The binder covers a mixed surface on its target, a transglutaminase-like domain-containing protein from a marine sediment metagenome. A short, largely nonpolar helix and an adjoining strand form the middle of this surface, bordered by loops bearing acidic side chains and a tryptophan. All structures and binding effects described here are computed, and none has been measured.

Target sequence: METKTETQGASGLDKARLGQCYQLAGEYAIEDKARTLVHGTIQHDPYPDNPHAWVEFEGNDTWEDAWLVWEPVSQDILPRPVFYALFNALEHHRYDSDTQFGWMEKSRNWGPWEGDYWQVDAAHVVKGKGGYA

Starting binder, a 78-residue minibinder: MSLKEIFKEVLKESKKDNSEEIKKEADILEKVIEVLDKYEDVAIELDLDPDMSNLEKLKKLRKAIIEAFKEKRKKRRR

The predicted pose of the binder on its target:
Amino acid sequence: METKTETQGASGLDKARLGQCYQLAGEYAIEDKARTLVHGTIQHDPYPDNPHAWVEFEGNDTWEDAWLVWEPVSQDILPRPVFYALFNALEHHRYDSDTQFGWMEKSRNWGPWEGDYWQVDAAHVVKGKGGYA
Amino acid sequence: MSLKEIFKEVLKESKKDNSEEIKKEADILEKVIEVLDKYEDVAIELDLDPDMSNLEKLKKLRKAIIEAFKEKRKKRRR
């Protein structure tokens, strides 16, 4: 399956990292058991609800907030409420390390694994841009 | 101008627009403003050209938010 479509535009996103969001988030989450892998959707301008992955972890010495998000494409860290608002994020599934390893062993991939929000037919894969994963 | 004031100004202008795309972005911006009330307001340098579309303004504001939190993180580490 190829690429971006004209309806979505290539608006400065790092395309190499966008296509690898599940692997990048999964790799980051595995490095520390305190990290939580999250699968869901985000809205990138101009992209509609895109299947995406990110990592959540507890802030300790850098922020007033309890929880932070690491977004794998940009590698930015934001407070969880800010990330969810800014990207219109919707969480679908959360995985701790043990659960993530279980899914990876069963599926032999980095995700996504559960739900229907990321499944599209071939005619729509390019339009649903989290499909780079 | 403060980060929150800039967001409120862009939201006000965006709601005047009848474009469905702009209305969708205005809904997002409204959520952001509510979230930002939790955080200490920060001054930012942001060049919003009056001729920019509301979508372009939102993109600049998104980057400015990310940079503001990066700077706040750097300062707290020092």

The binder meets the target mainly through its second and third helices. Each mutant is compared with the parent, the best design up to that point, and all changes are in the binder.

## Mutant 1

Upon changing R to M at position 62, F to K at position 69 and K to D at position 70, the complex is predicted to form far less readily. No reliable bound arrangement emerges. In the parent's third helix, R62 hydrogen-bonds to the backbone of target L86, F69 rests against target W63, L78, P79 and V82, and K70 pairs with target D76. Losing a hydrogen-bond donor, placing a charge on a nonpolar patch and setting acid against acid could each contribute.

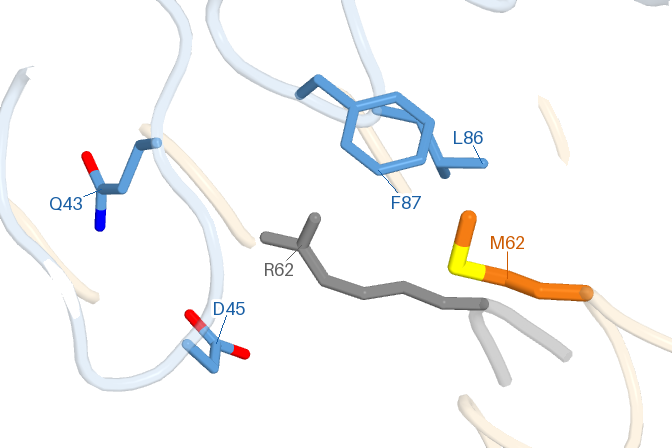
R to M at position 62, overlaid on the parent complex near target Q43 and L86, with the old side chain gray, the new one orange and target residues blue. In every panel, a dashed line is a polar contact in that particular model; only those that persist from model to model count as bonds in the text.

## Mutant 2

Changing L to Y at position 55, R to Y at position 62 and R to E at position 76 greatly hurts predicted binding, leaving the binder's placement uncertain. The parent's L55 touches target D45, while its R62 and R76 donate hydrogen bonds to the backbone of target L86 and T62, respectively. Tyrosine may not reproduce arginine's geometry, and glutamate brings negative charge to an already acidic loop.

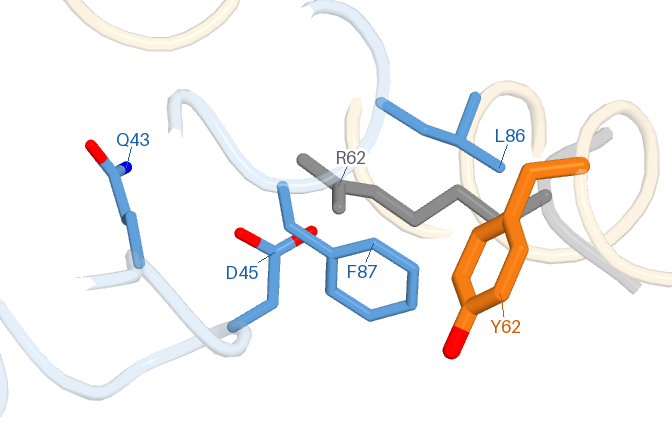
R to Y at position 62, overlaid on the parent complex near target Q43, D45 and L86.

## Mutant 3

With V to F at position 35, F to M at position 69 and R to K at position 73, predicted binding is severely impaired. No dependable complex is obtained. The parent's V35, in the second helix, fits against target P81 and V82, and its R73 lies along target W63 and I77. Phenylalanine may crowd the first site, while methionine and lysine lack the flat groups they replace.

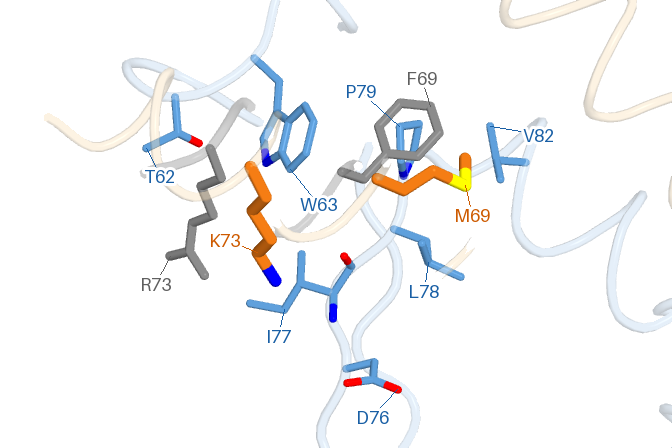
F to M at position 69 and R to K at position 73, overlaid on the parent complex near target W63, I77, L78 and P79.

## Mutant 4

Introducing E to R at position 25, I to L at position 28 and K to R at position 70 is expected to leave binding intact. The new R25 reaches target D45, whereas L28 keeps the contact with target N88 but loses Q43. Binder R70 retains the salt bridge to target D76, and binder Y39 loses its hydrogen bond to target D65. Gains and losses may cancel, and the parent stays.

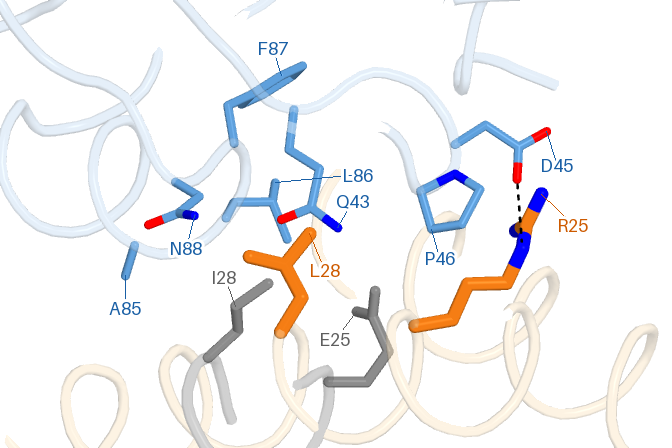
I to L at position 28 and E to R at position 25, near target Q43, D45 and N88.

## Mutant 5

Upon changing K to R at position 72, the modelled complex forms more readily. The lysine, in the third helix, leans on target W63, whereas the arginine forms a salt bridge with target D65. Its longer reach and broad charged group probably suit this acidic loop. Binder R76 gains a hydrogen bond to the backbone of target W63, and binder R77 settles against that residue, although binder Y39 gives up its bond to target D65. This mutant becomes the parent.

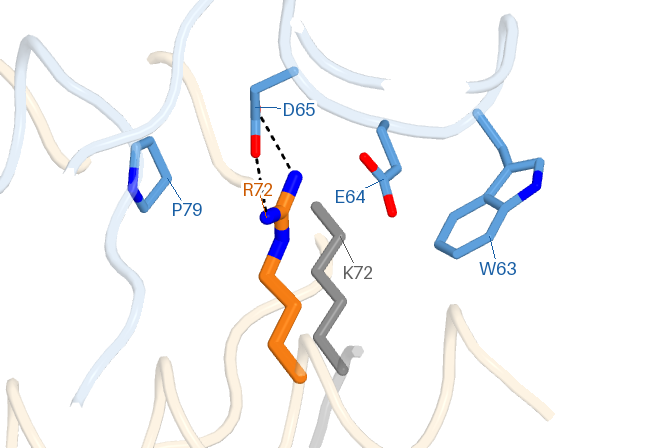
K to R at position 72, near target W63, E64 and D65.

## Mutant 6

Changing K to T at position 24, R to P at position 62 and R to Q at position 77 badly hurts predicted binding, and no trustworthy placement is found. The parent's K24 only grazes target Q43 and P48, and its R77 touches target W63, but its R62 bonds to the backbone of target Q43 and L86. Proline cannot make those bonds and tends to break helices, making it a plausible, though unisolated, cause.

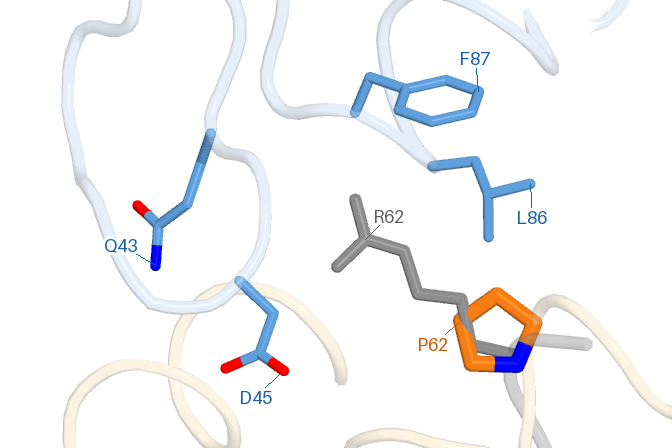
R to P at position 62, overlaid on the parent complex near target Q43 and L86.

## Mutant 7

With V to I at position 32, Y to V at position 39 and R to M at position 76, computed binding is strongly impaired. The binder finds no convincing position. In the parent, V32 meets target A85 and L86, the loop residue Y39 covers target P79 and V82, and R76 bonds to the backbone of target W63. Added bulk, a missing ring and a missing donor, respectively, may all matter.

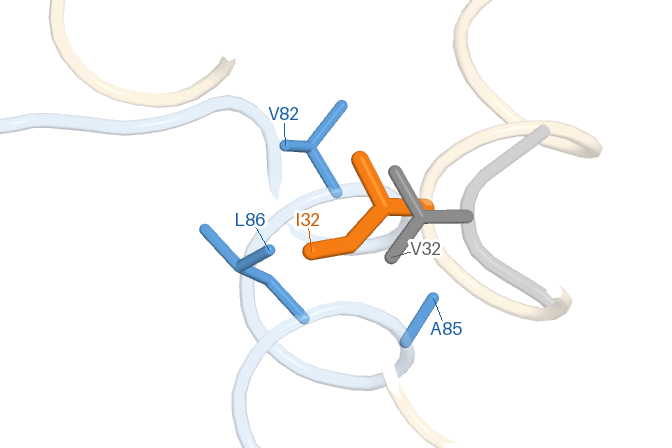
V to I at position 32, overlaid on the parent complex near target V82, A85 and L86.

## Mutant 8

Introducing F to M at position 69 is predicted to lower binding. Methionine still touches target P79 and V82 but no longer L78. Binder I28 also loses target Q43, while binder Y39 regains its bond to target D65. A broad, rigid ring seems to cover this nonpolar patch better than a flexible chain.

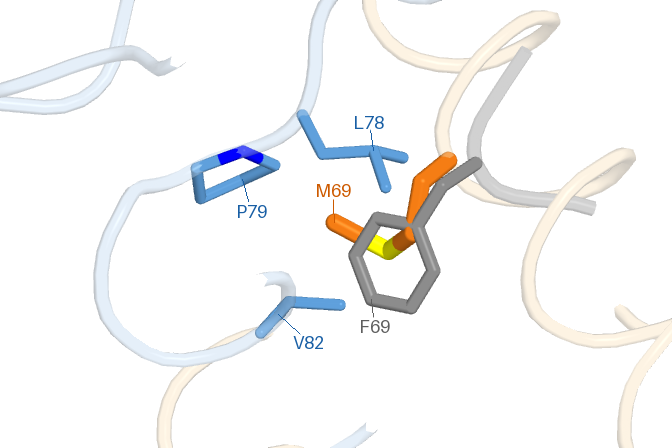
F to M at position 69, near target L78, P79 and V82.

## Mutant 9

Upon changing E to N at position 25, the complex is expected to form less readily. The glutamate, in the second helix, has no persistent partner on the target, and asparagine merely brushes target Q43. Binder R77 leaves target W63, but binder E21, Y39 and R76 gain interactions with target P46, D65 and E64, respectively. The contacts do not explain the decline, though asparagine is generally a poorer helix former.

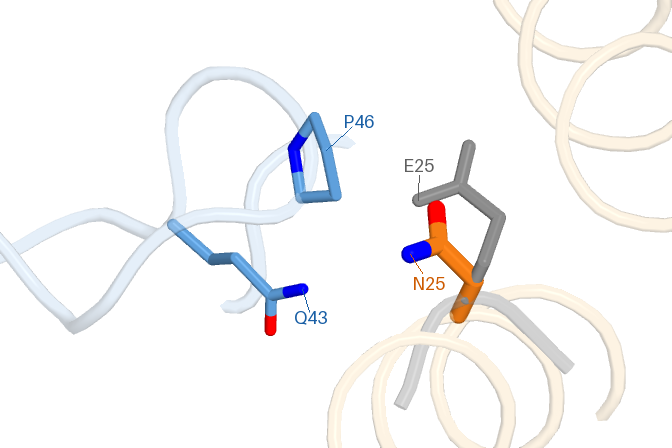
E to N at position 25, near target Q43 and P46.

## Mutant 10

Changing I to L at position 28, Y to F at position 39 and R to F at position 62 sharply hurts predicted binding, with no reliable complex to inspect. The parent's I28 lies against target Q43, L86 and N88, and its Y39 against target P79 and V82. Leucine at position 28 is tolerated in mutant 4, and phenylalanine keeps the ring at position 39, so suspicion falls on losing the backbone bonds made by binder R62.

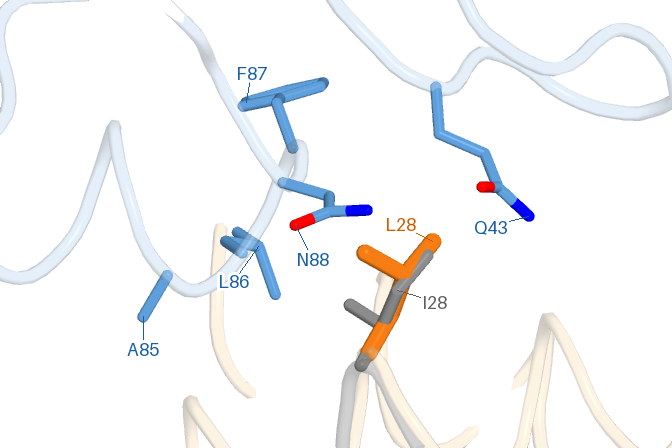
I to L at position 28, overlaid on the parent complex near target Q43, L86 and N88.

## Mutant 11

With K to R at position 24, predicted binding is preserved. Lysine skims target Q43 and P48, and arginine skims target Q43 and P46, while binder K31 loses a hydrogen bond to target N88. This peripheral site appears to accept either basic side chain, and the parent is retained.

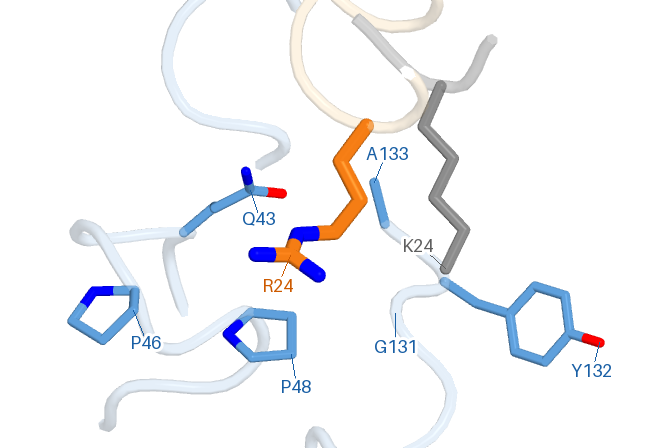
K to R at position 24, near target Q43, P46 and P48.

## Mutant 12

Introducing V to T at position 32 is expected to leave binding intact. Threonine, similar to valine in shape, stays against target L86 and adds a hydrogen bond to its backbone. The loss of contact with target A85, and of a salt bridge between binder R73 and target E64, may offset this. The change is not adopted here.

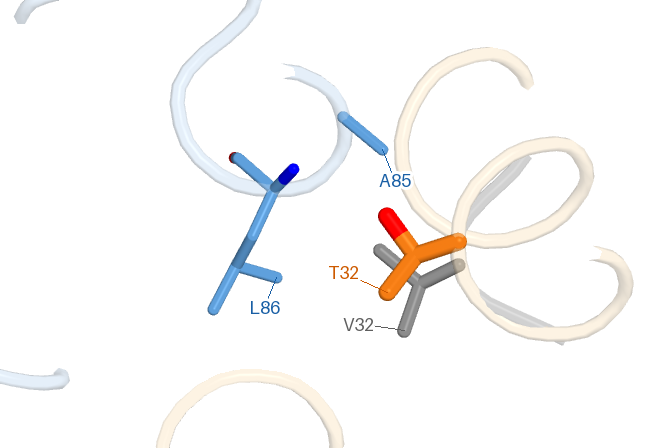
V to T at position 32, near target A85 and L86, with the parent overlaid on the mutant complex.

## Mutant 13

Upon changing K to E at position 31, the modelled complex forms less readily. Lysine, in the second helix, hydrogen-bonds to target N88, whereas glutamate only grazes target A85. Salt bridges from binder K59, R72 and R73 to target D45, D65 and E64, respectively, also disappear. Since mutant 11 loses the N88 bond without penalty, charge reversal against an acidic surface is the likelier cause.

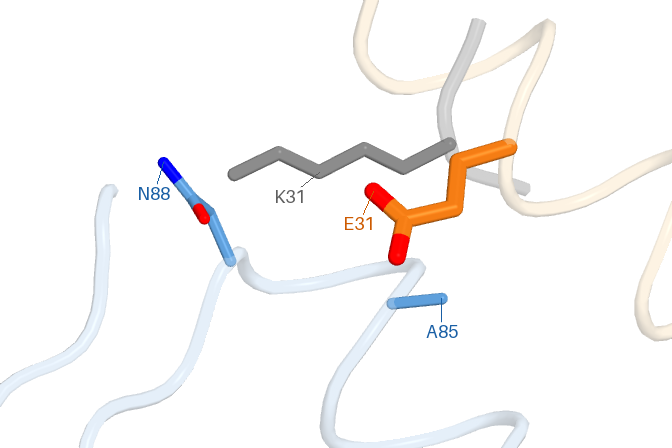
K to E at position 31, near target A85 and N88.

## Mutant 14

Changing L to G at position 29, R to H at position 72 and R to K at position 76 hurts predicted binding. The binder shifts on the target. Its H72 bonds to target W63 instead of pairing with D65, and its K76 touches target T62 instead of bonding to the W63 backbone. Binder Y39 and F69 gain contact with that tryptophan, while I28, R73 and R77 lose interactions. Neither residue at position 29 steadily meets the target, but glycine may weaken the helix.

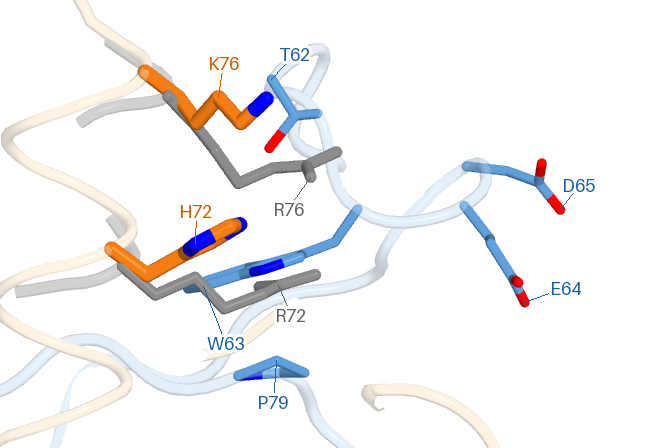
R to K at position 76 and R to H at position 72, near target T62, W63 and D65.

## Mutant 15

With K to N at position 31, V to T at position 32 and I to V at position 44, computed binding is preserved. Binder N31 forfeits the bond to target N88, while T32 bonds to the backbone of target A85 and L86. Loop position 44 stays out of the interface. Binder L36 gains target V82 and Y39 bonds to target D65, but R77 leaves target W63. A neutral residue at position 31 thus seems tolerable in this company, and the parent stays.

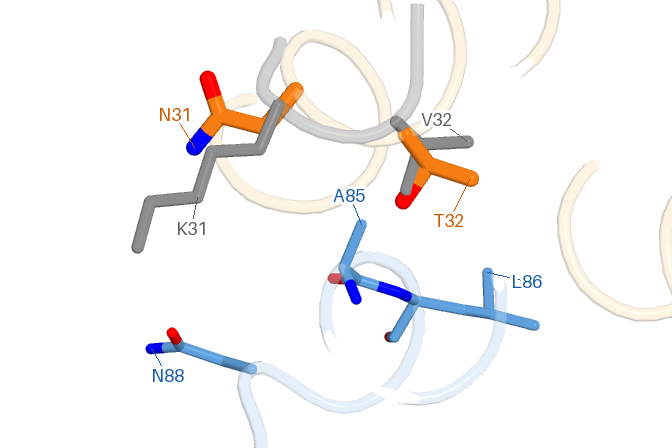
V to T at position 32 and K to N at position 31, near target A85, L86 and N88.

## Mutant 16

Introducing V to R at position 35 is predicted to lower binding drastically, and the binder has no credible placement. Valine sits against the nonpolar target residues P81 and V82. A long, charged side chain probably finds neither room nor a partner there, and this single change suffices for the loss.

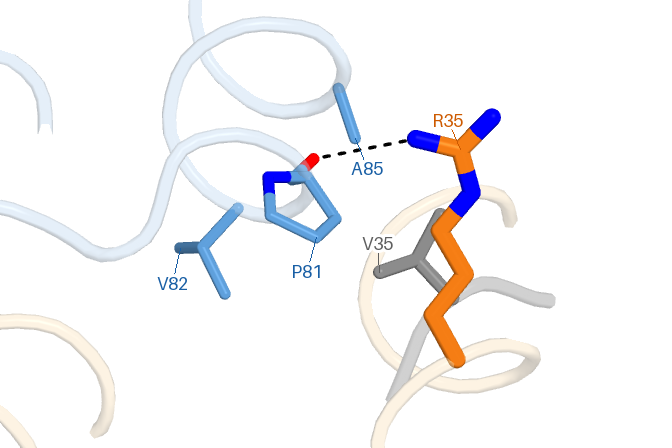
V to R at position 35, overlaid on the parent complex near target P81, V82 and A85.

## Mutant 17

Upon changing K to R at position 24, V to T at position 32 and K to R at position 70, the complex is predicted to form more readily. Binder R24 turns a glancing contact into a hydrogen bond with the backbone of target P46, T32 bonds to the backbone of target L86, and R70 keeps the salt bridge with target D76. Binder K31, R73 and R76 lose polar links to target N88, E64 and W63, respectively. Each change has appeared in a neutral mutant, so the gain may depend on their combination. This mutant becomes the parent.

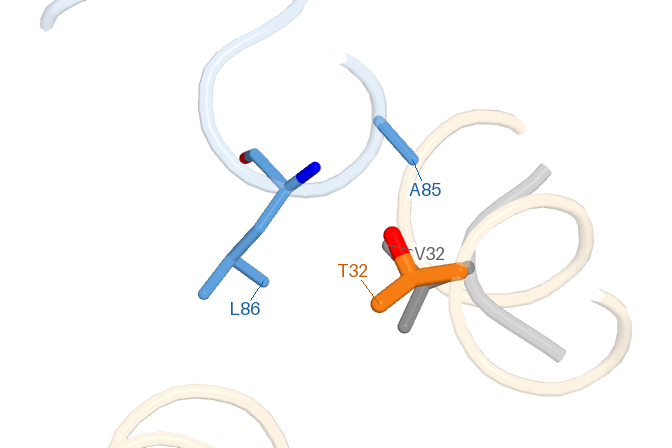
V to T at position 32, near target A85 and L86.

## Mutant 18

Changing F to L at position 69, R to Y at position 70 and R to N at position 76 greatly hurts predicted binding. No dependable arrangement results. Leucine offers less surface than the ring that covers target L78, P79 and V82, and the uncharged replacements cannot sustain the salt bridges from binder R70 to target D76 and binder R76 to target E64. Their separate effects are unresolved.

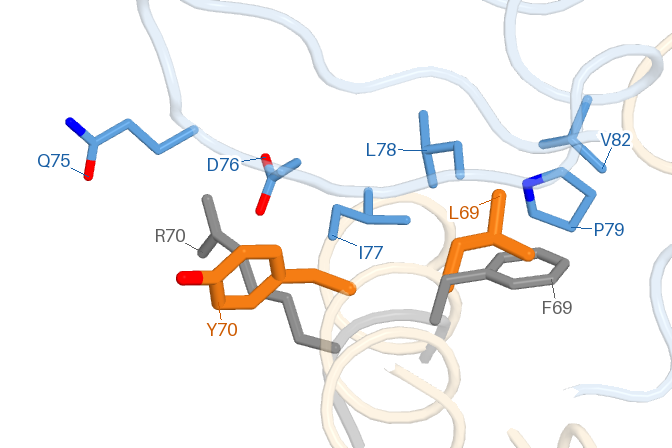
F to L at position 69 and R to Y at position 70, overlaid on the parent complex near target D76, L78, P79 and V82.

## Mutant 19

With E to D at position 21, L to S at position 36 and I to Y at position 65, modelled binding is severely impaired. The binder's position becomes uncertain. The parent's E21 lies near the like-charged target D45, and aspartate keeps that charge. Its L36 and I65 touch target V82 and L86, respectively, so serine may leave a gap where tyrosine may crowd the interface.

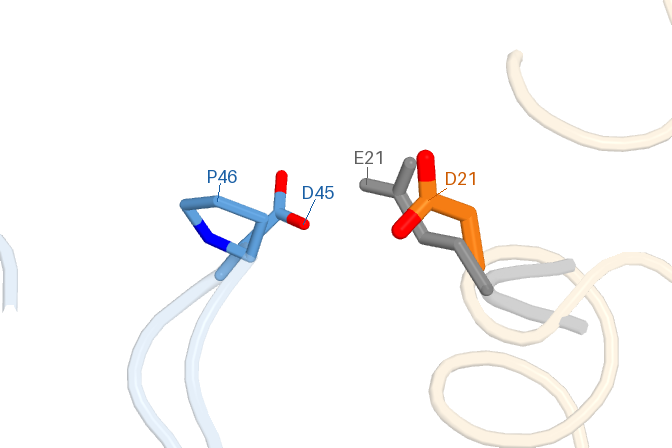
E to D at position 21, overlaid on the parent complex near target D45 and P46.

## What the predictions favor

The best design is mutant 17, which carries K to R at positions 24, 70 and 72 and V to T at position 32. Its predicted binding is far better than that of the starting binder, and its interface is modelled with confidence.

Final binder: MSLKEIFKEVLKESKKDNSEEIKREADILEKTIEVLDKYEDVAIELDLDPDMSNLEKLKKLRKAIIEAFRERRKKRRR

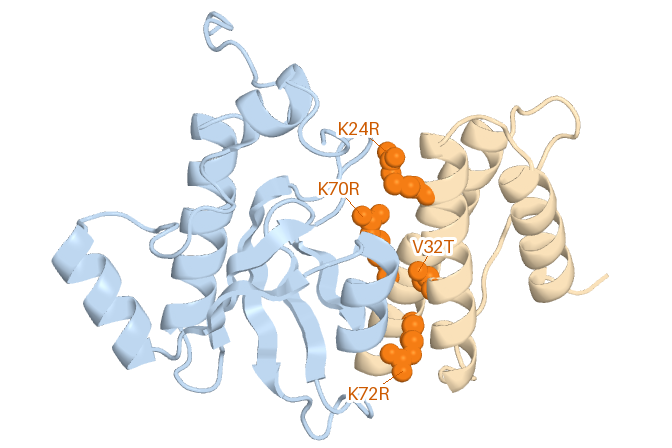
The final complex, with the target pale blue, the binder pale orange and side chains that differ from the start as orange spheres.

At the center, the predictions favor close-fitting nonpolar side chains: binder F69 over target L78, P79 and V82; V35, L36 and Y39 around target V82; and I28, I65 and I66 around target L86. The exposed backbone of target L86 suits hydrogen-bond donors, supplied by binder R62 and T32, although valine does as well when position 32 is changed alone. Every mutant lacking R62 fares far worse, but always with other changes present.

At the rim, the predictions favor basic side chains. Binder K59, R70, R72 and R76 pair with target D45, D76, D65 and E64, respectively, with the clearest evidence for arginine at position 72. Binder R73 lies along target W63 and I77, and R24 reaches the backbone of target P46.

The predictions disfavor arginine at position 35, methionine in place of the ring at position 69, glutamate at position 31 and asparagine at position 25. Proline or glycine within the binding helices, and removal of the rim arginines, also warrant caution, though that evidence comes only from combined changes.